# Designing an antibody Fv against a 4-carboxymuconolactone decarboxylase

This site on 4-carboxymuconolactone decarboxylase from Nonomuraea poses a problem of mixed chemistry. Its helices and loops present acidic, basic and hydrophobic side chains together, so a binder has to cover nonpolar surface without stranding the charges around it.

Target sequence, possibly a single domain: MKEPLNFAMTVEHLFAEVWSREAISDRDRRLLLVGLLVGQGLDEAVEVQLETALRTGDLSAEELRETVVFLTHYAGWARGARLNALAEDLIDRVIMN

Starting Fv: VH: QVQLVQSGAEVKKPGASVKVSCKASGYSSPIKFAHWVRQAPGQGLEYMGWINAREDVTNYAQKFQGRVTMTRDTSISTVYMEVRRLRSDDTAVYYCATYKWPIYVWGQGTLVTVSS VL: DIVMTQSPSSLSASVGDRVTITCRASQNIKYYLHWYQHEPGKAPKLLIYAASSLKGGVTSRFSGSGSGTDFTLTISTLQPEDFATYYCLQDYGSLLTFGGGTKVDIK

The two are predicted to dock like this:
């Protein structure tokens, strides 16, 4: 069993009360979480959050690409390149196909 | 508790169209992305496609290309699924679903009966 | 399109039996495989997500295993309330697909 990926997929479930609060949107929470995970270099957890963002409609493909551009400036080129490759693979799989 | 509410049952004649609505009930935010699934009597679950309601983008399963149209009305936070040129084998319960981790929240279903 | 081949299509079993249902995907779908219990006239009920994770509130008699292309749902000790049709669902790609279903009849 791949526990790290399952844990990342259960974050919303584990913290459902926090995600139900109304002061900020689920989209805002998603963006904050993605930024945090990218900064920590947790690529597998980033993948889960980006895929969830696409499937829930929290982010469009265009918004995801803009998120990559933005985070690359702050997370560094190596993490930005991996994030870009991941984001484009997800867009192709989840949206285009 | 049902968090997606669908329009009521409909009876239609072959050749007509049907438009089923789906709206979030008790949600603080509107439906952003919706899937549609149907089940004909005695049959399995059959996936029809999705609509991204924020971007007004759709993707239909090949069987339904050309006969199904999914739309939305953002002013009332409602998505729609329309089947045109109905046949008797389109008789089914139609479900909408939206992804909310861990997978999907489902509507209560809408029975569409097509009879001559 | 990702085709899900589910077997068997139906089975009969007694209360207390161990039941095994399988799904095979036409391509590698990693862990993007979910198991639902469905009774006609009701919305499908999620049992197992991500191949092996038990949904909260679901009895531990249900377990899932597998990854890639071959997946199994197991009911360890069949109970009268487990009479239903079971479906696998993949969401690896853009379009979802269901397996053909397995109707479990209680003897």
């Amino acid at each position: 069993m791949k526990e790290p990926l399952n844990f990342a997929m259960t974050v919303e479930h584990l913290f459902a009360e926090v995600w139900s609060r109304e002061a900020i949107s689920d989209r805002d929470r998603r963006l904050l979480l993605v930024g945090l995970l990218v900064g920590q270099g947790l690529d597998e957890a980033v993948e889960v959050q980006l895929e969830t963002a696409l499937r829930t409609g929290d982010l469009s493909a265009e918004e995801l690409r803009e998120t990559v551009v933005f985070l690359t400036h702050y997370a560094g080129w190596a993490r930005g390149a991996r994030l870009n490759a991941l984001a484009e693979d997800l867009i192709d799989r989840v949206i285009m196909n | 508790q049902v968090q997606l509410v669908q329009s009521g049952a409909e009876v239609k004649k072959p050749g007509a169209s049907v438009k089923v609505s789906c709206k979030a009930s008790g949600y603080s935010s509107p439906i952003k992305f919706a899937h549609w699934v149907r089940q004909a009597p005695g049959q399995g679950l059959e996936y029809m496609g999705w609509i991204n309601a924020r971007e007004d983008v759709t993707n239909y399963a090949q069987k339904f290309q050309g006969r199904v149209t999914m739309t939305r009305d953002t002013s009332i936070s409602t998505v729609y699924m329309e089947v045109r040129r109905l046949r008797s084998d389109d008789t089914a319960v139609y479900y909408c679903a939206t992804y909310k981790w861990p997978i999907y929240v489902w509507g209560q279903g809408t029975l569409v009966t097509v009879s001559s | 399109d990702i085709v899900m081949t589910q077997s068997p299509s139906s089975l009969s079993a007694s209360v207390g039996d161990r039941v095994t249902i399988t799904c095979r995907a036409s391509q590698n779908i990693k862990y993007y495989l979910h198991w639902y219990q469905h009774e006609p006239g009701k919305a499908p009920k999620l049992l197992i997500y991500a191949a092996s994770s038990l949904k909260g509130g679901v009895t531990s008699r249900f377990s899932g295993s597998g990854s890639g292309t071959d997946f199994t749902l197991t009911i360890s000790t069949l109970q009268p309330e487990d009479f239903a049709t079971y479906y696998c669902l993949q969401d690896y790609g853009s379009l979802l697909t269901f397996g053909g279903g397995t109707k479990v009849d209680i003897k």

Binder residues carry H: for the heavy chain or L: for the light chain, and target residues have no prefix. Numbering is sequential along each chain. All structures are predicted, and all outcomes come from comparing modelled interfaces rather than from measurement. Each design makes one change to the incumbent, the best design so far.

## 1. L:L96W

In CDR-L3 of the starting design, L:L96 only grazes R55. With tryptophan here, predicted binding is improved, and this design becomes the incumbent.

The indole makes no stable target contact, so its effect is probably indirect. L:Y32 gains a hydrogen bond and packing with R93, and H:W101 reaches A8. Meanwhile the L:K30 salt bridge to E47 disappears, and H:F33 and L:Y92 lose contact with R55.

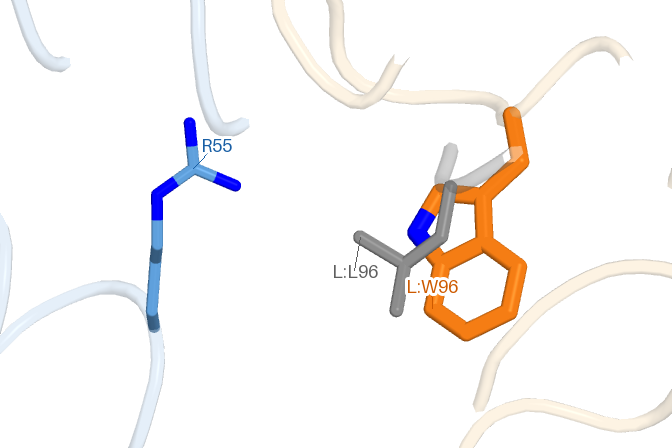
L:L96W near R55, with the old side chain in gray, the new one in orange and target residues in blue. Throughout, dashed lines are the polar contacts of just the one model drawn; only those that persist from model to model count as bonds in the text.

## 2. H:R54Y

H:R54 in CDR-H2 forms a salt bridge with E63 and hydrogen-bonds to the backbone of G57 and D58, though it lies near the like-charged R27. Predicted affinity falls sharply with tyrosine, and the incumbent stays.

The model finds no reliable binding pose. A neutral ring probably cannot replace a guanidinium group that serves both a carboxylate and backbone carbonyls.

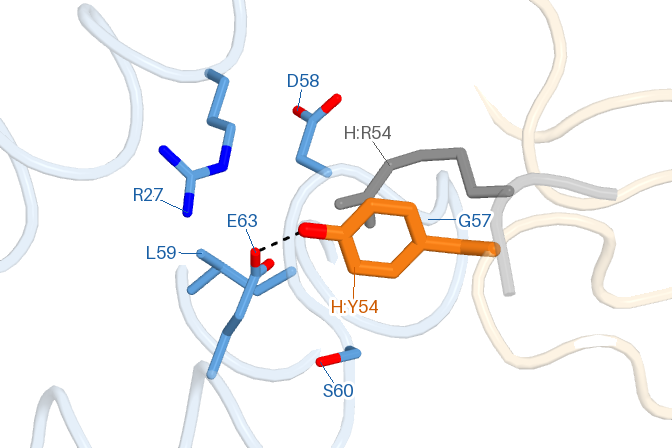
H:R54Y with R27, G57, D58 and E63.

## 3. L:K30I

L:K30 in CDR-L1 has no lasting target contact in the incumbent. Swapping it for isoleucine is predicted to be neutral, and the change is not kept.

Isoleucine does not engage the target either, which suggests the charge here is dispensable. Elsewhere H:S29 hydrogen-bonds to D26, H:F33 meets T56 and H:W101 meets V48, with no net benefit.

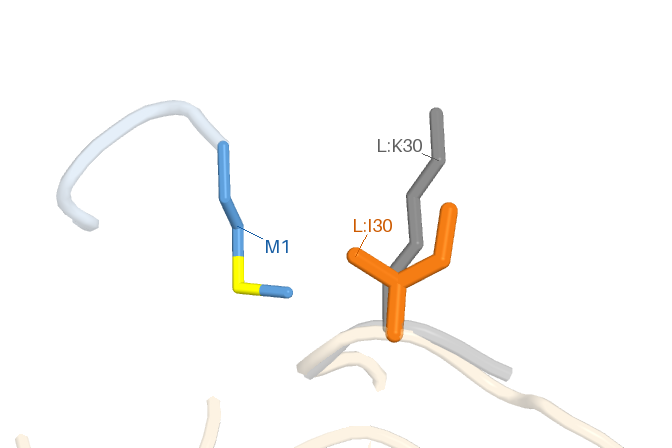
L:K30I with target residue M1.

## 4. L:Y92A

L:Y92 in CDR-L3 lies against R93 and hydrogen-bonds to it through its own backbone. The alanine design scores far below the incumbent and is dropped.

No dependable pose emerges. Alanine retains the backbone atoms, so the likely loss is the ring, which can cover the arginine side chain and may hold the loop in position.

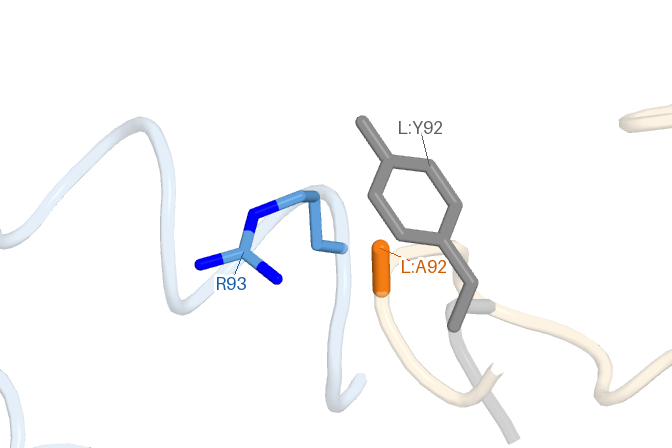
L:Y92A beside R93.

## 5. L:Y32E

L:Y32 in CDR-L1 both contacts and hydrogen-bonds to E51 and R93. Glutamate is predicted to be strongly deleterious, so tyrosine stays.

The placement of the Fv becomes uncertain. A carboxylate could pair with R93, but it would probably repel E51. Tyrosine can donate a hydrogen bond to the acid and accept one from the base.

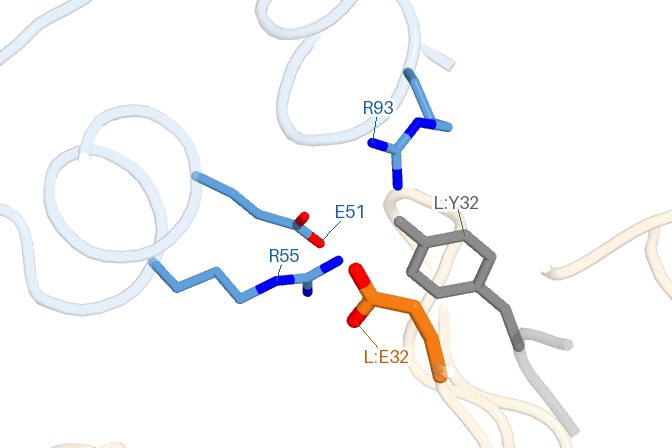
L:Y32E with E51, R55 and R93.

## 6. H:R54P

Proline now replaces the arginine that links CDR-H2 to E63 and the G57–D58 backbone. Predicted binding is greatly reduced, and the change is discarded.

The complex has no credible pose. Proline may distort the loop, but tyrosine fares similarly, so the simplest shared explanation is the loss of arginine's charge and hydrogen-bond donors.

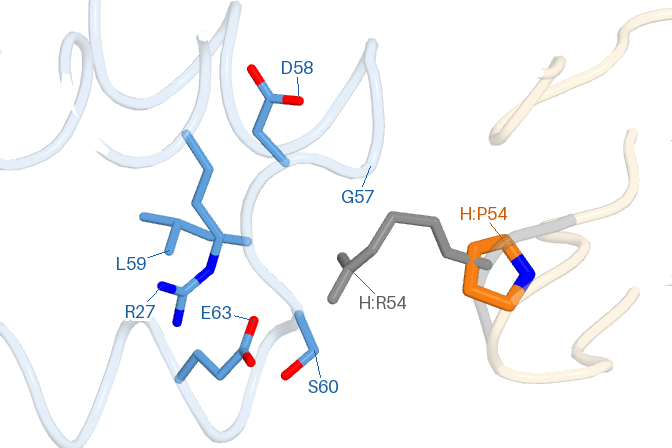
H:R54P with R27, G57, D58 and E63.

## 7. L:D91N

L:D91 in CDR-L3 holds R55 through a salt bridge and a backbone hydrogen bond. With asparagine, predicted affinity falls, and the incumbent stands.

The backbone bond survives, but the salt bridge goes and the pose moves. H:F33 picks up R55 and T56, while H:W101 trades A8 for V48. Because the amide is so similar in shape, the missing charge is the probable cause.

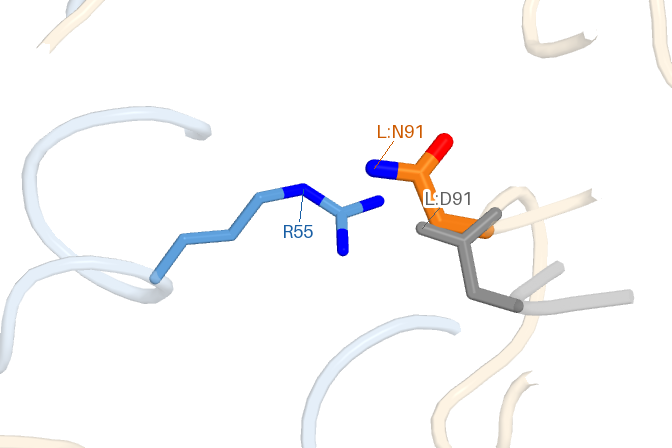
L:D91N beside R55.

## 8. L:S94V

L:S94 in CDR-L3 runs along the target's C-terminal end. It makes backbone-to-backbone hydrogen bonds with R93 and N97, bonds to the I95 backbone, and rests against I95 and N97. Valine scores far below serine and is not adopted.

The model cannot place this binder with confidence. Valine lacks the hydroxyl, and its branched side chain may crowd the close backbone pairing.

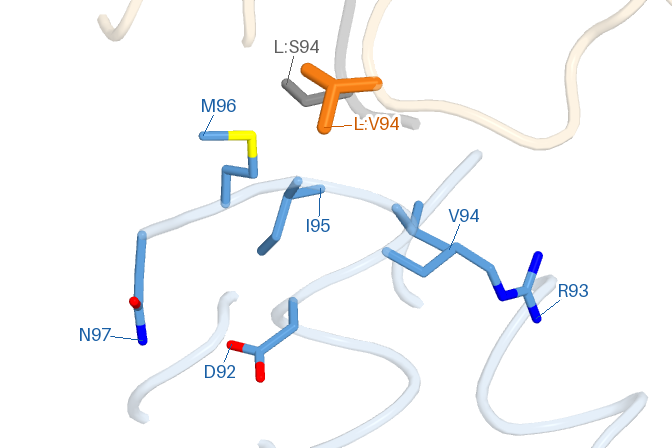
L:S94V along the target segment from D92 to N97.

## 9. L:Y92S

Serine replaces the tyrosine that lies on R93 and bonds to it through the backbone. Predicted affinity drops steeply, and L:Y92 is retained.

As with alanine, no reliable pose results. A hydroxyl on a short side chain is apparently no substitute, which supports a need for bulk, perhaps specifically an aromatic ring.

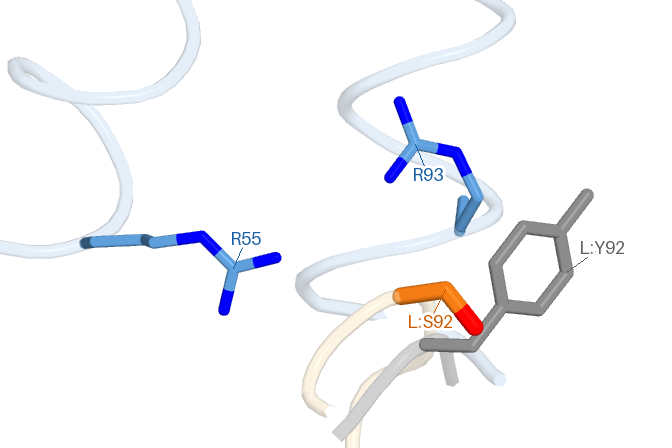
L:Y92S with R55 and R93.

## 10. H:F33V

H:F33 in CDR-H1 sits against G57 in the incumbent. Valine is predicted to be beneficial, and it joins L:L96W in the new incumbent.

H:V33 contacts T56 instead, and H:W101 gains V48. The smaller side chain may let the heavy chain settle more comfortably where the target helix turns into a loop.

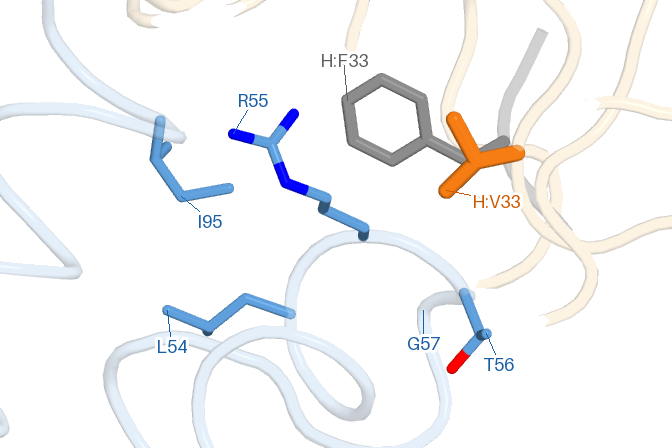
H:F33V with R55, T56 and G57.

## 11. H:N52D

H:N52 in CDR-H2 makes only marginal contact with G57. Predicted binding is reduced with aspartate, so asparagine remains.

H:D52 has no persistent target contact, and the contacts do not explain the decline. An extra negative charge may be unwelcome near a target loop that already carries D58.

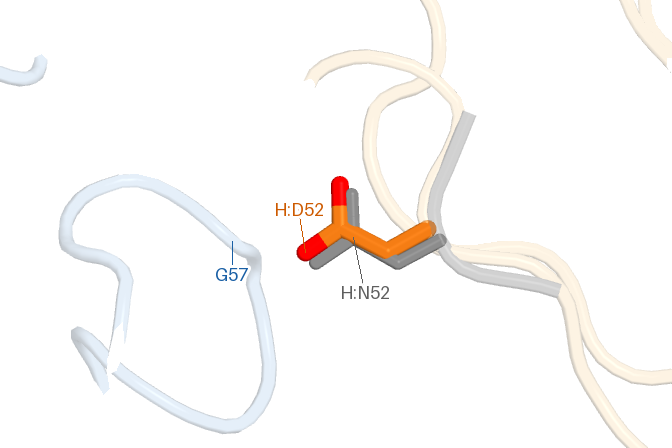
H:N52D near G57.

## 12. L:S53A

L:S53 in CDR-L2 just brushes N6. Alanine leaves predicted binding essentially unchanged and is not carried forward.

L:A53 makes no regular contact with the target, and H:R54 is no longer close to R27. The serine hydroxyl seems to contribute little in this incumbent.

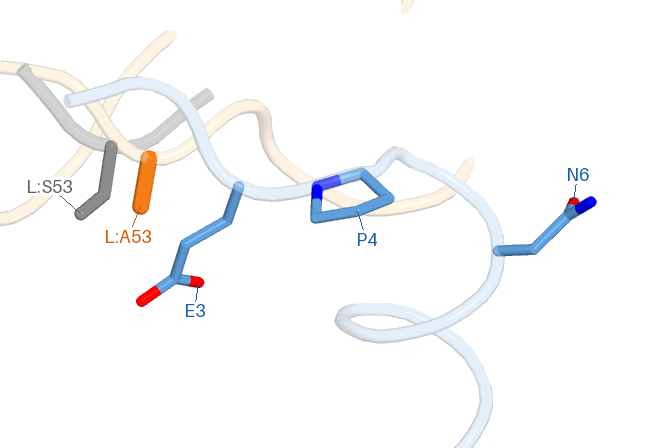
L:S53A with E3, P4 and N6.

## 13. H:W101F

H:W101 in CDR-H3 lies on M9, V48 and T52. Predicted affinity rises with phenylalanine, and this design takes over as the incumbent.

H:F101 keeps those partners and adds L5, A8 and E12. In CDR-L2, L:S53 and the L:A50 backbone now hydrogen-bond to K2. The smaller ring probably seats better between the target helices, drawing the light chain toward the target's N terminus.

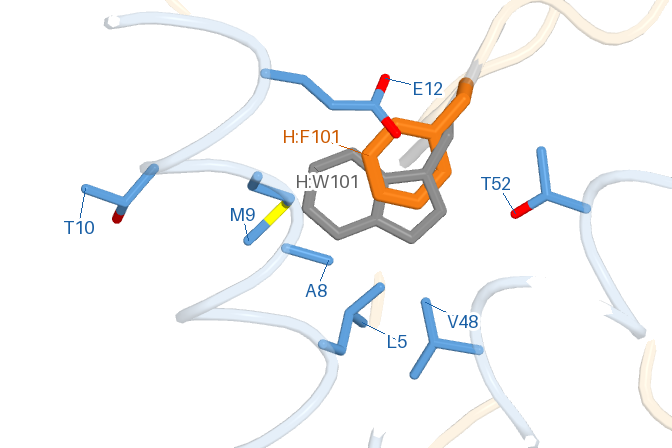
H:W101F among L5, A8, M9, E12, V48 and T52.

## 14. L-branched side chain: H:Y104I

H:Y104 in CDR-H3 has only a glancing contact with R55. The isoleucine design scores below the incumbent and is set aside.

H:I104 makes no stable target contact. The backbones of L:Y92 and L:G93 gain hydrogen bonds to R55, but packing is lost between H:Y99 and T52, L:Y31 and K2, and L:Y32 and R93. The tyrosine may therefore support the arrangement of the loops.

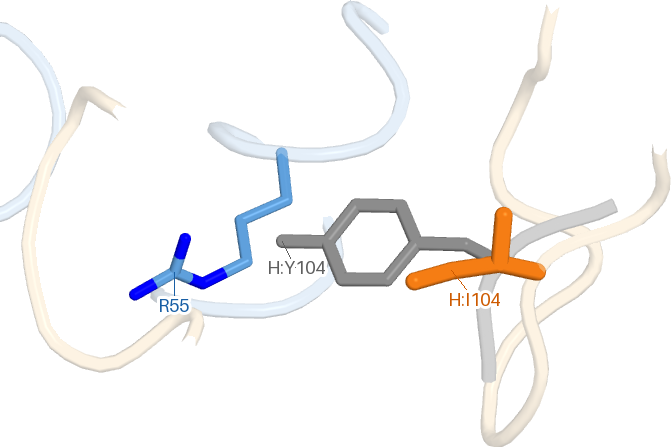
H:Y104I near R55.

## 15. L:G93N

L:G93 in CDR-L3 lightly touches R93 and N97. Asparagine is predicted to be neutral, and the incumbent keeps its glycine.

L:N93 rests against N97 and hydrogen-bonds to its backbone. A bond to a probably mobile chain end may be worth little more than the bonds to water it replaces.

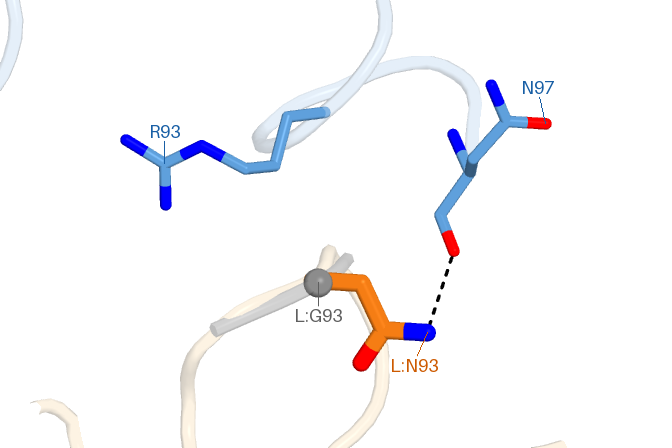
L:G93N with R93 and N97.

## What the target wants from a binder

The best design overall comes from design 13 and combines L:L96W, H:F33V and H:W101F. It scores far above the start, with a confidently predicted interface.

Final Fv: VH: QVQLVQSGAEVKKPGASVKVSCKASGYSSPIKVAHWVRQAPGQGLEYMGWINAREDVTNYAQKFQGRVTMTRDTSISTVYMEVRRLRSDDTAVYYCATYKFPIYVWGQGTLVTVSS VL: DIVMTQSPSSLSASVGDRVTITCRASQNIKYYLHWYQHEPGKAPKLLIYAASSLKGGVTSRFSGSGSGTDFTLTISTLQPEDFATYYCLQDYGSLWTFGGGTKVDIK

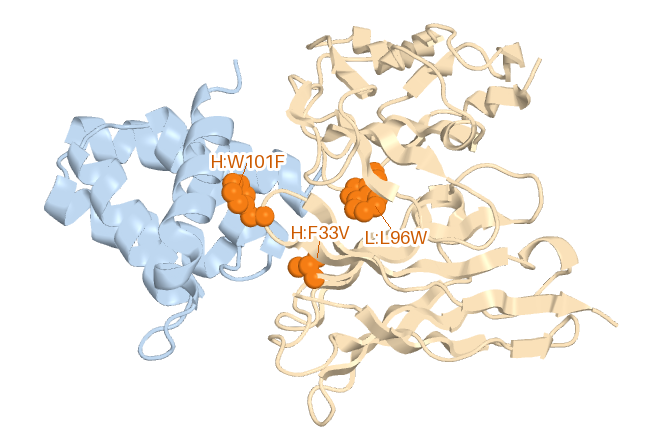
The final complex, with the target in pale blue, the binder in pale orange and the side chains that differ from the start as orange spheres.

The predictions favor matched charges at H:R54, which pairs with E63, and at L:D91, which pairs with R55. H:K32 also forms a salt bridge with D58, though no design tests it. Around R93, they favor tyrosine at L:32, where it also reaches E51, a large ring at L:92, and a small polar serine at L:94 against the C-terminal backbone.

For packing, they prefer phenylalanine to tryptophan at H:101, on the largely nonpolar patch around L5, A8, M9, V48 and T52, and valine to phenylalanine at H:33 beside T56. Tryptophan at L:96 and tyrosine at H:104 are favored despite little direct contact. L:30, L:53 and L:93 tolerate the changes tried, without gain.

The predictions argue against removing the charge at H:54 or L:91, placing an acid at L:32 or H:52, shrinking L:92, or putting a branched hydrophobic residue at L:94.